Fitting a minibinder to an RNA methyltransferase

The surface our binder covers, on an RNA methyltransferase from Thermodesulfobacteriota, is mostly helical and mixes aromatic and aliphatic side chains with polar groups and several arginines. The binder has 83 residues and four helices.

Target: MTKRAEIYLALVHYPVLNRQGDKICSAITNLDIHDIARTCTTFGVEGFFIVTPSQEQKALAQRVMKHWLTGAGGRFNPDRKRAFEQVTIVDSVAEAIELIGHPRDQIGMFATSARKIDECISWERFEKIVYKPEFECILLLFGTASGLHEECLHECDGVICPIYGPTDYNHLSVRSAVAITLDRITGIRRQ

Starting binder: MRRVRSLEEALRFAREVVRRLAEKFRERMDPEFREVVRRAERRLRNGDEGLAEAALEIFSSGVDDEEDIFLYLIDSGLIVEAQ

Modelled complex:
Amino acid sequence: MTKRAEIYLALVHYPVLNRQGDKICSAITNLDIHDIARTCTTFGVEGFFIVTPSQEQKALAQRVMKHWLTGAGGRFNPDRKRAFEQVTIVDSVAEAIELIGHPRDQIGMFATSARKIDECISWERFEKIVYKPEFECILLLFGTASGLHEECLHECDGVICPIYGPTDYNHLSVRSAVAITLDRITGIRRQ
Amino acid sequence: MRRVRSLEEALRFAREVVRRLAEKFRERMDPEFREVVRRAERRLRNGDEGLAEAALEIFSSGVDDEEDIFLYLIDSGLIVEAQ
């Protein structure tokens, strides 16, 4: 029986890059919250963190979460409520790590990137990391806007190679990148 | 589905979707949810720019499930209210 590392996911709004390469705090979108939460629930992710230091953005996200967790939205659509139960809003990746609760050396931090990185971890190698775990859990970092700032990447244990198709088009939305990543590492192949 | 390309077009589609689906879901909605929907409808009628921008994003996203579109529009209304 193959043991799998626990999987956590962070959608990072800061620090990320704009198209000019500047370090920014991107805005939270409710589409991302909904779709990534549903995807995480589908694939058995242990927790989904939304990372932003912006108090204004945190307040907006918390209003959305309240509507779905304890408010009228959750009563209207209980399946959506279930998806939102995995969501936690944090100031930083460091706060997410604290909330996971494993010792830091037992949490594997891995980033995704659309940019080509010569030293990236192949998808085959990453699957082995997940299923023959040196870590108790893995925290996957996904960047919004034009991607994670280099300081986030520097703190990771590795960067997973881009999701490639048969063409040179490489501009997946973050919601799509999450879904493909989770399917590659947790998906059920039934017949 | 036809691509939505402008804020004015997005606002028109958002008004239609919210009106129609509020009626479709009337018996499913409790009074609190109905009030949230009424507030979103009011903002759409008034041409709220923030909600129009959110609508454009939703309609450009490729989402085609009507309930999801409705929920995202209502949710966007809550976000705009908080600003």

Every structure and binding effect here is a computed prediction, not a laboratory measurement. Each design mutates the template, meaning the best binder so far, and is compared with it.

1. Can you say whether D30S, E32D and S61G hurt or help binding? Prediction: They hurt greatly. In the template, binder D30 and E32 form salt bridges with target R75, while binder S61 grazes target L31 and R175. The mutant cannot be placed reliably, so we can only infer that removing one acid and shortening the other loosens the hold on that arginine.

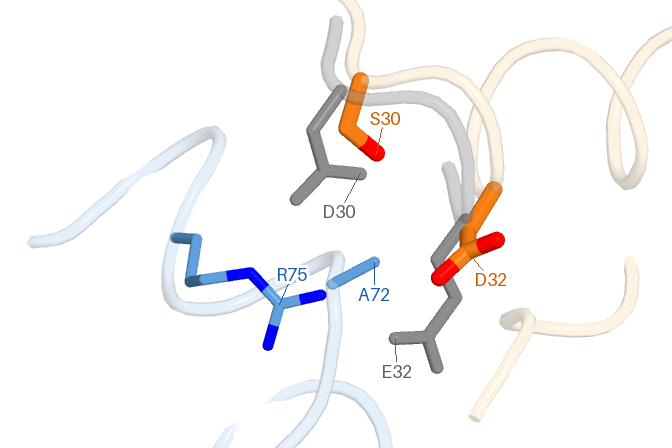
E32D and D30S laid onto the template's pose, with old side chains gray, new ones orange, and target A72 and R75 blue. The close-ups each come from a single predicted structure, whose polar contacts are dashed; the text follows the consensus of the predictions, so the two can differ.

2. Do A40V, E57A and L71E weaken or strengthen binding? Prediction: They strengthen it, and this design becomes the template. Binder L71, in helix 4, lies against target W68 and F76. Glutamate keeps those contacts and adds a hydrogen bond to target N77 and a salt bridge with target R80. Binder position 40 makes no lasting contact and 57 only brushes the target, so E71 is the likeliest contributor, though it is not tested alone.

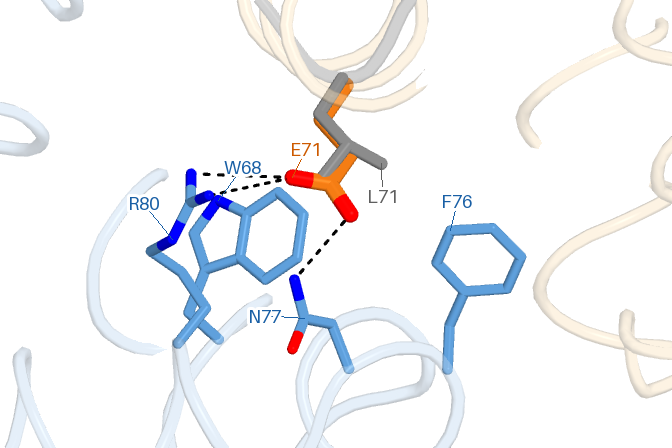
L71E beside target W68, F76, N77 and R80.

3. Could you tell me whether the design with F33L, F70Q, Y72M and I79L loses or gains affinity? Prediction: It loses a great deal. No trustworthy complex emerges. In the template, binder Y72 rests on target L31 and H34 and hydrogen bonds to target D35 and R38, bonds methionine is unlikely to replace. Binder F33 and F70 both touch target F76, so losing their rings may add to the damage.

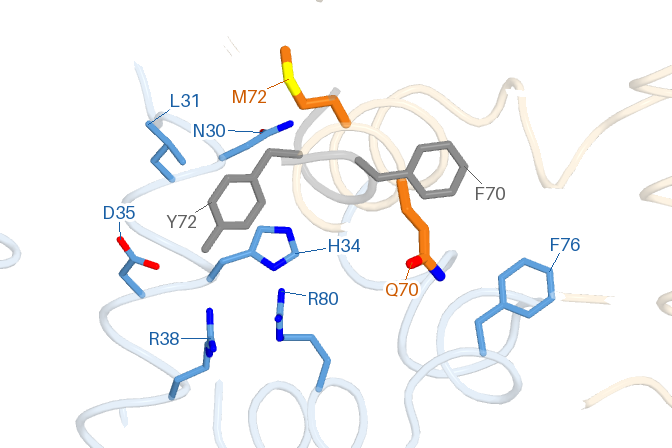
Y72M and F70Q with target L31, H34, D35, R38 and F76.

4. Would you say F25K, E71I, L78Y and E81A hurt or help? Prediction: They hurt badly. The mutant's placement is uncertain, but its chemistry offers clues. Isoleucine cannot reproduce binder E71's polar bonds to target N77 and R80, nor alanine binder E81's salt bridge with target R63. F25K also swaps a ring beside target F76 for a positive charge, probably unwelcome on this arginine-rich surface.

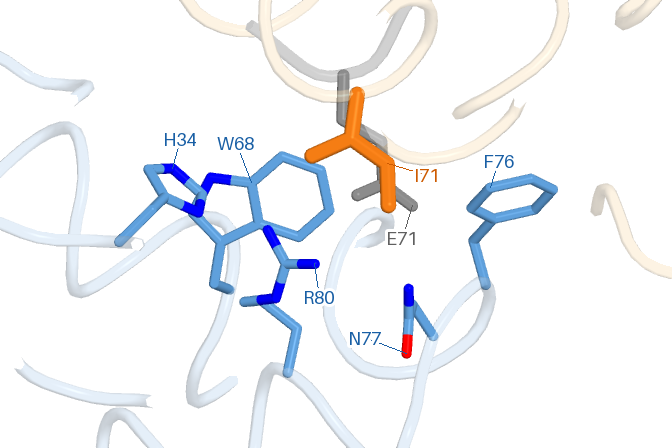
E71I among target H34, W68, F76, N77 and R80.

5. Do F25M, F33Q and E81L weaken or strengthen binding? Prediction: They weaken it sharply. Binder F33, in helix 2, nestles against target H67, A72, G73 and F76, and binder F25 meets that same phenylalanine. With no dependable structure for the mutant, we can only suspect that polar glutamine covers this patch poorly.

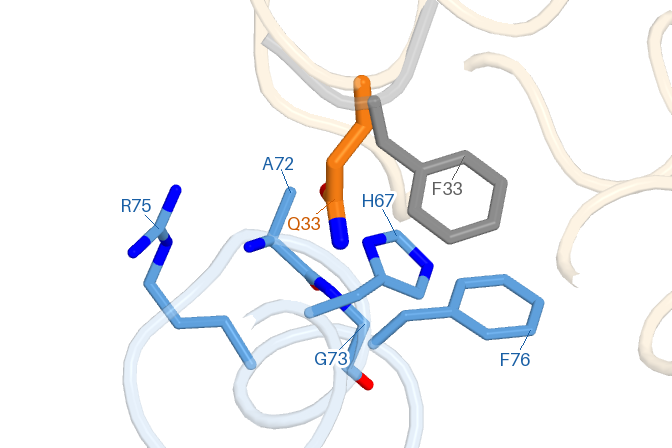
F33Q laid onto the template's pose, near target H67, A72, G73 and F76.

6. Does the design carrying V36I, R43K and L73I lose or gain affinity? Prediction: It gains, and becomes the template. Binder V36 has no persistent contact, whereas the larger isoleucine just reaches target H67 and A72. Binder positions 43 and 73 stay off the interface. Elsewhere, binder D75 settles against target W68 and binder F70 leaves target F76. These small shifts do not clearly explain the result.

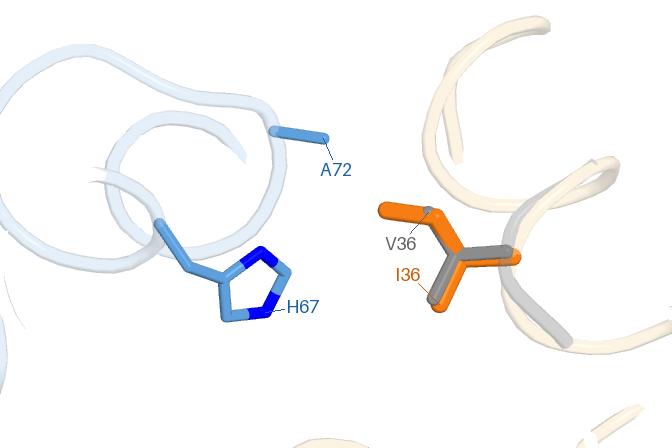
V36I beside target H67 and A72.

7. Can you say whether E67K, I79V and A82E hurt or help? Prediction: They hurt greatly. Binder I79 spans target N30, L60 and V64, but the shorter valine reaches only L60. The binder's new E82 forms a salt bridge with target R63, while its L78 and E81 lose their bonds to that arginine. Binder K67 leans on target F76, which the glutamate only skims. Reduced packing at binder position 79 may be part of the cost.

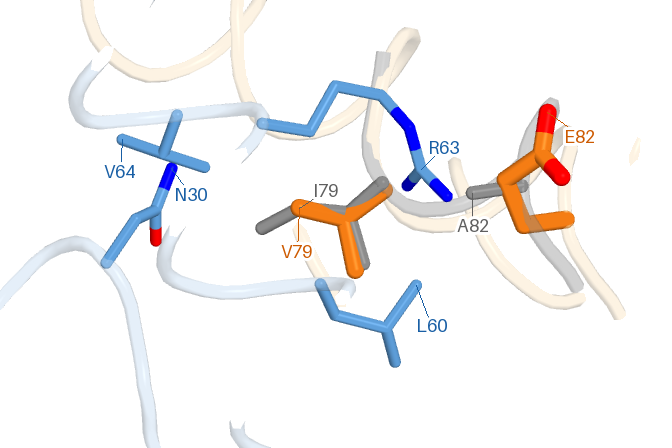
I79V and A82E with target N30, L60, R63 and V64.

8. Do R28W, E32I and D68A weaken or strengthen binding? Prediction: They weaken it severely. In the template, binder R28 hydrogen bonds to the backbone of target F76, binder E32 pairs with target R75, and binder D68 pairs with target R38 and R80. No credible bound arrangement is found, plausibly because uncharged replacements leave those arginines short of partners.

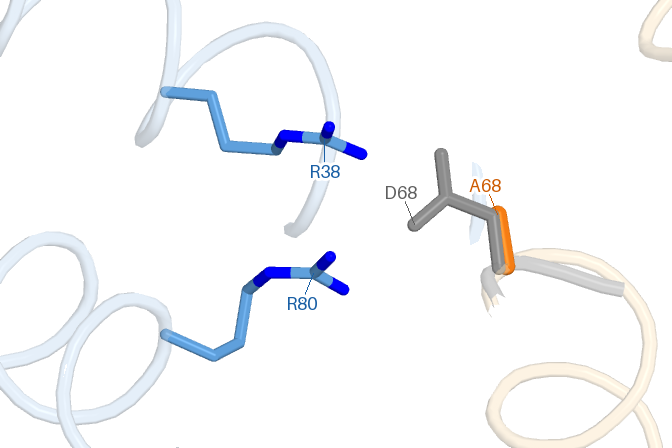
D68A laid onto the template's pose, facing target R38 and R80.

9. Could you tell me whether the design with F33M, R42E and I73L loses or gains affinity? Prediction: Neither, to any real degree, so the template stays. Methionine keeps binder F33's contacts with target A72 and F76 but gives up target H67 and G73. Binder positions 42 and 73 remain out of contact. Fresh packing, by binder F70 on target F76 and binder E71 on target N77, may compensate.

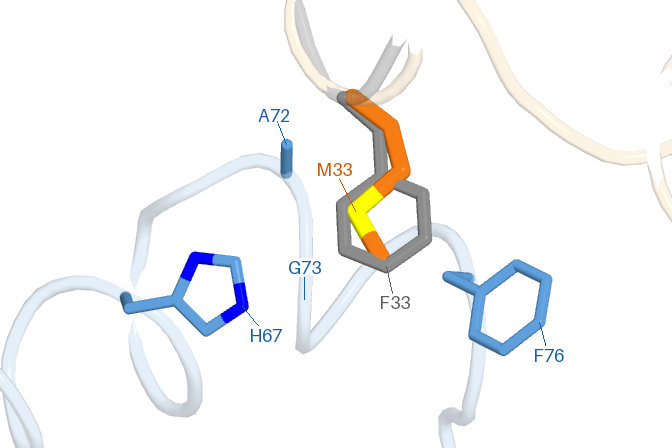
F33M against target H67, A72, G73 and F76.

10. Would you say D30E, F33Q, D68E and I79L hurt or help? Prediction: They hurt badly. As in design 5, glutamine replaces the binder's ring beside target F76, and no reliable complex results. The other mutations preserve charge or hydrophobicity, yet altered reach could disturb the salt bridges to target R75, R38 and R80, or the fit against target V64.

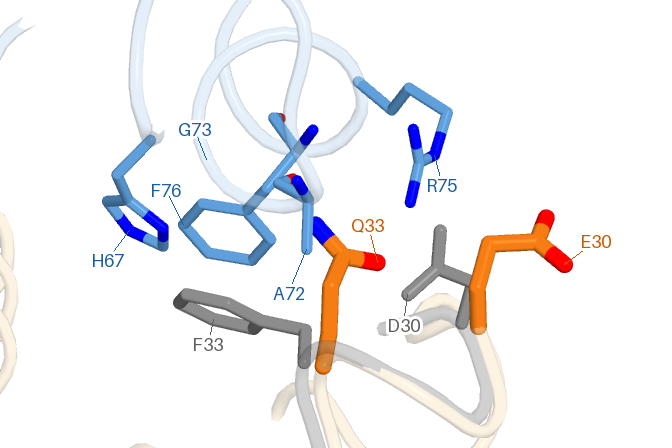
F33Q and D30E laid onto the template's pose, near target H67, A72, R75 and F76.

11. Do D30V, L78F and E81P weaken or strengthen binding? Prediction: They weaken it greatly. Binder F78 keeps leucine's contacts and adds packing against target R63 and V64. However, binder V30 trades the salt bridge with target R75 for contact with target A72, and binder P81 loses the bridge to target R63. Proline may also fray the end of helix 4, and these costs could outweigh the added packing.

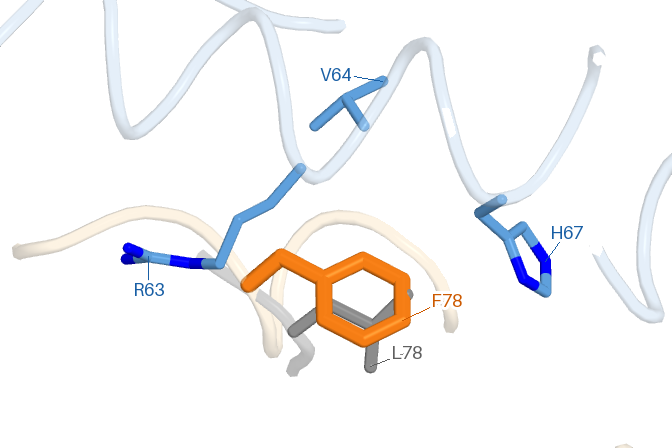
L78F beside target R63, V64 and H67.

12. Does the design carrying I58V, D75Q and L78Y lose or gain affinity? Prediction: It loses heavily. In the template, binder D75 hydrogen bonds to target H34 and W68, binder I58 touches target L31, and binder L78 touches target H67. The mutant has no convincing placement. Longer, neutral glutamine may misfit the aspartate's niche, although L78Y, shared with design 4, is also a suspect.

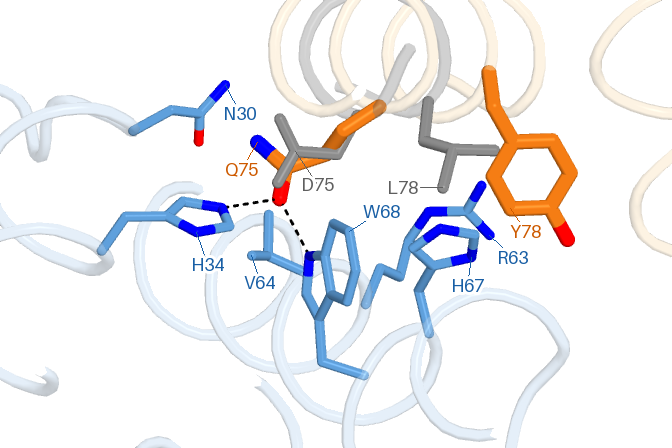
D75Q and L78Y with target N30, H34, R63, H67 and W68.

13. Can you say whether F25Y, E71R and D75S hurt or help? Prediction: They hurt severely. Again we must reason from the template, since the mutant's position is unresolved. E71R puts a positive charge where the binder pairs with target R80, probably turning attraction into repulsion. Serine may be too short to keep binder D75's bonds to target H34 and W68.

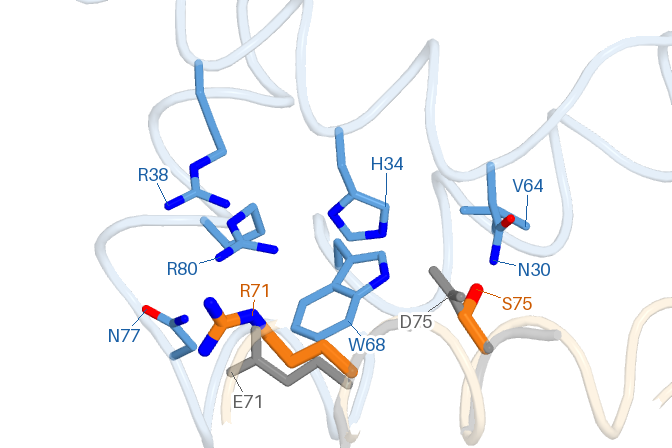
D75S and E71R laid onto the template's pose, near target H34, W68, N77 and R80.

14. Do I36M, E41Q, R42E and G77L weaken or strengthen binding? Prediction: They strengthen it, giving a new template. Binder M36 rests on target H67, which isoleucine only grazes. The other mutated positions make no lasting contact, though leucine in place of glycine may steady helix 4. Target R63 loses both a nearby like charge, binder R39, and its salt bridge with binder E81. No single mutation can be given the credit.

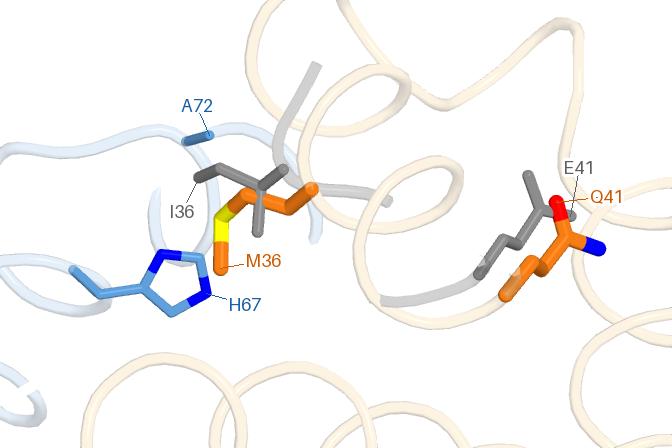
I36M and E41Q with target H67 and A72.

15. Could you tell me whether the design with F33Y, Y72R and L78I loses or gains affinity? Prediction: It loses affinity. Binder Y33 keeps phenylalanine's contacts. Binder R72 forms a salt bridge with target D35, but gives up tyrosine's contacts with target N30 and L31 and sits near positive target R38 and R80, where repulsion seems likely. Binder I78 gains contact with target V64 but loses the backbone hydrogen bond to target R63.

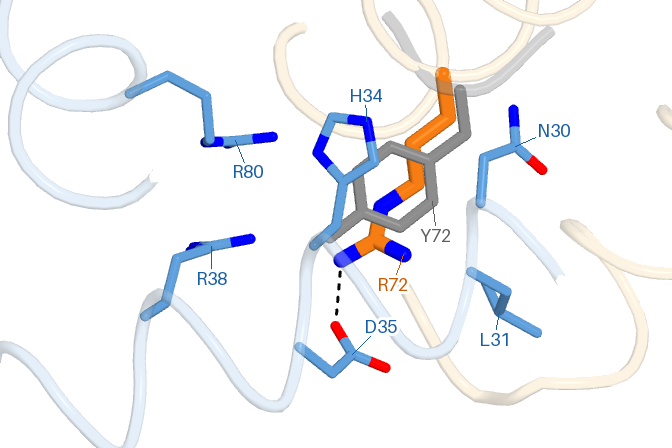
Y72R among target N30, L31, H34, D35, R38 and R80.

The best overall is design 14, predicted to bind far better than the starting binder. It carries V36M, A40V, E41Q, R42E, R43K, E57A, L71E, L73I and G77L.

Final binder: MRRVRSLEEALRFAREVVRRLAEKFRERMDPEFREMVRRVQEKLRNGDEGLAEAALAIFSSGVDDEEDIFEYIIDSLLIVEAQ

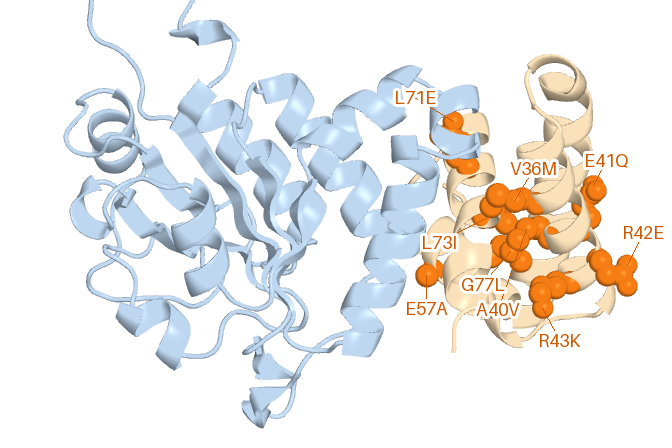
The final complex, with the target pale blue, the binder pale orange, and side chains that differ from the start as orange spheres.

So what does this target want? Because the mutations come in groups, each preference is an inference. Along binder helix 4, the predictions favor acids at 68 and 71 facing the target's R38 and R80 patch, tyrosine at 72 bonding to target D35 and R38, and aspartate at 75 meeting target N30, H34 and W68. Binder L78 and I79 supply aliphatic packing against target H67 and V64.

Around target F76 and H67, the predictions favor hydrophobic cover from binder F25, F33 and M36, with methionine apparently tolerated at 33, and acids at binder 30 and 32 for target R75. They disfavor designs that put arginine at binder 71 or 72, glutamine at 33 or a shorter side chain at 79, or that strip the acids from 30, 32, 68 or 75.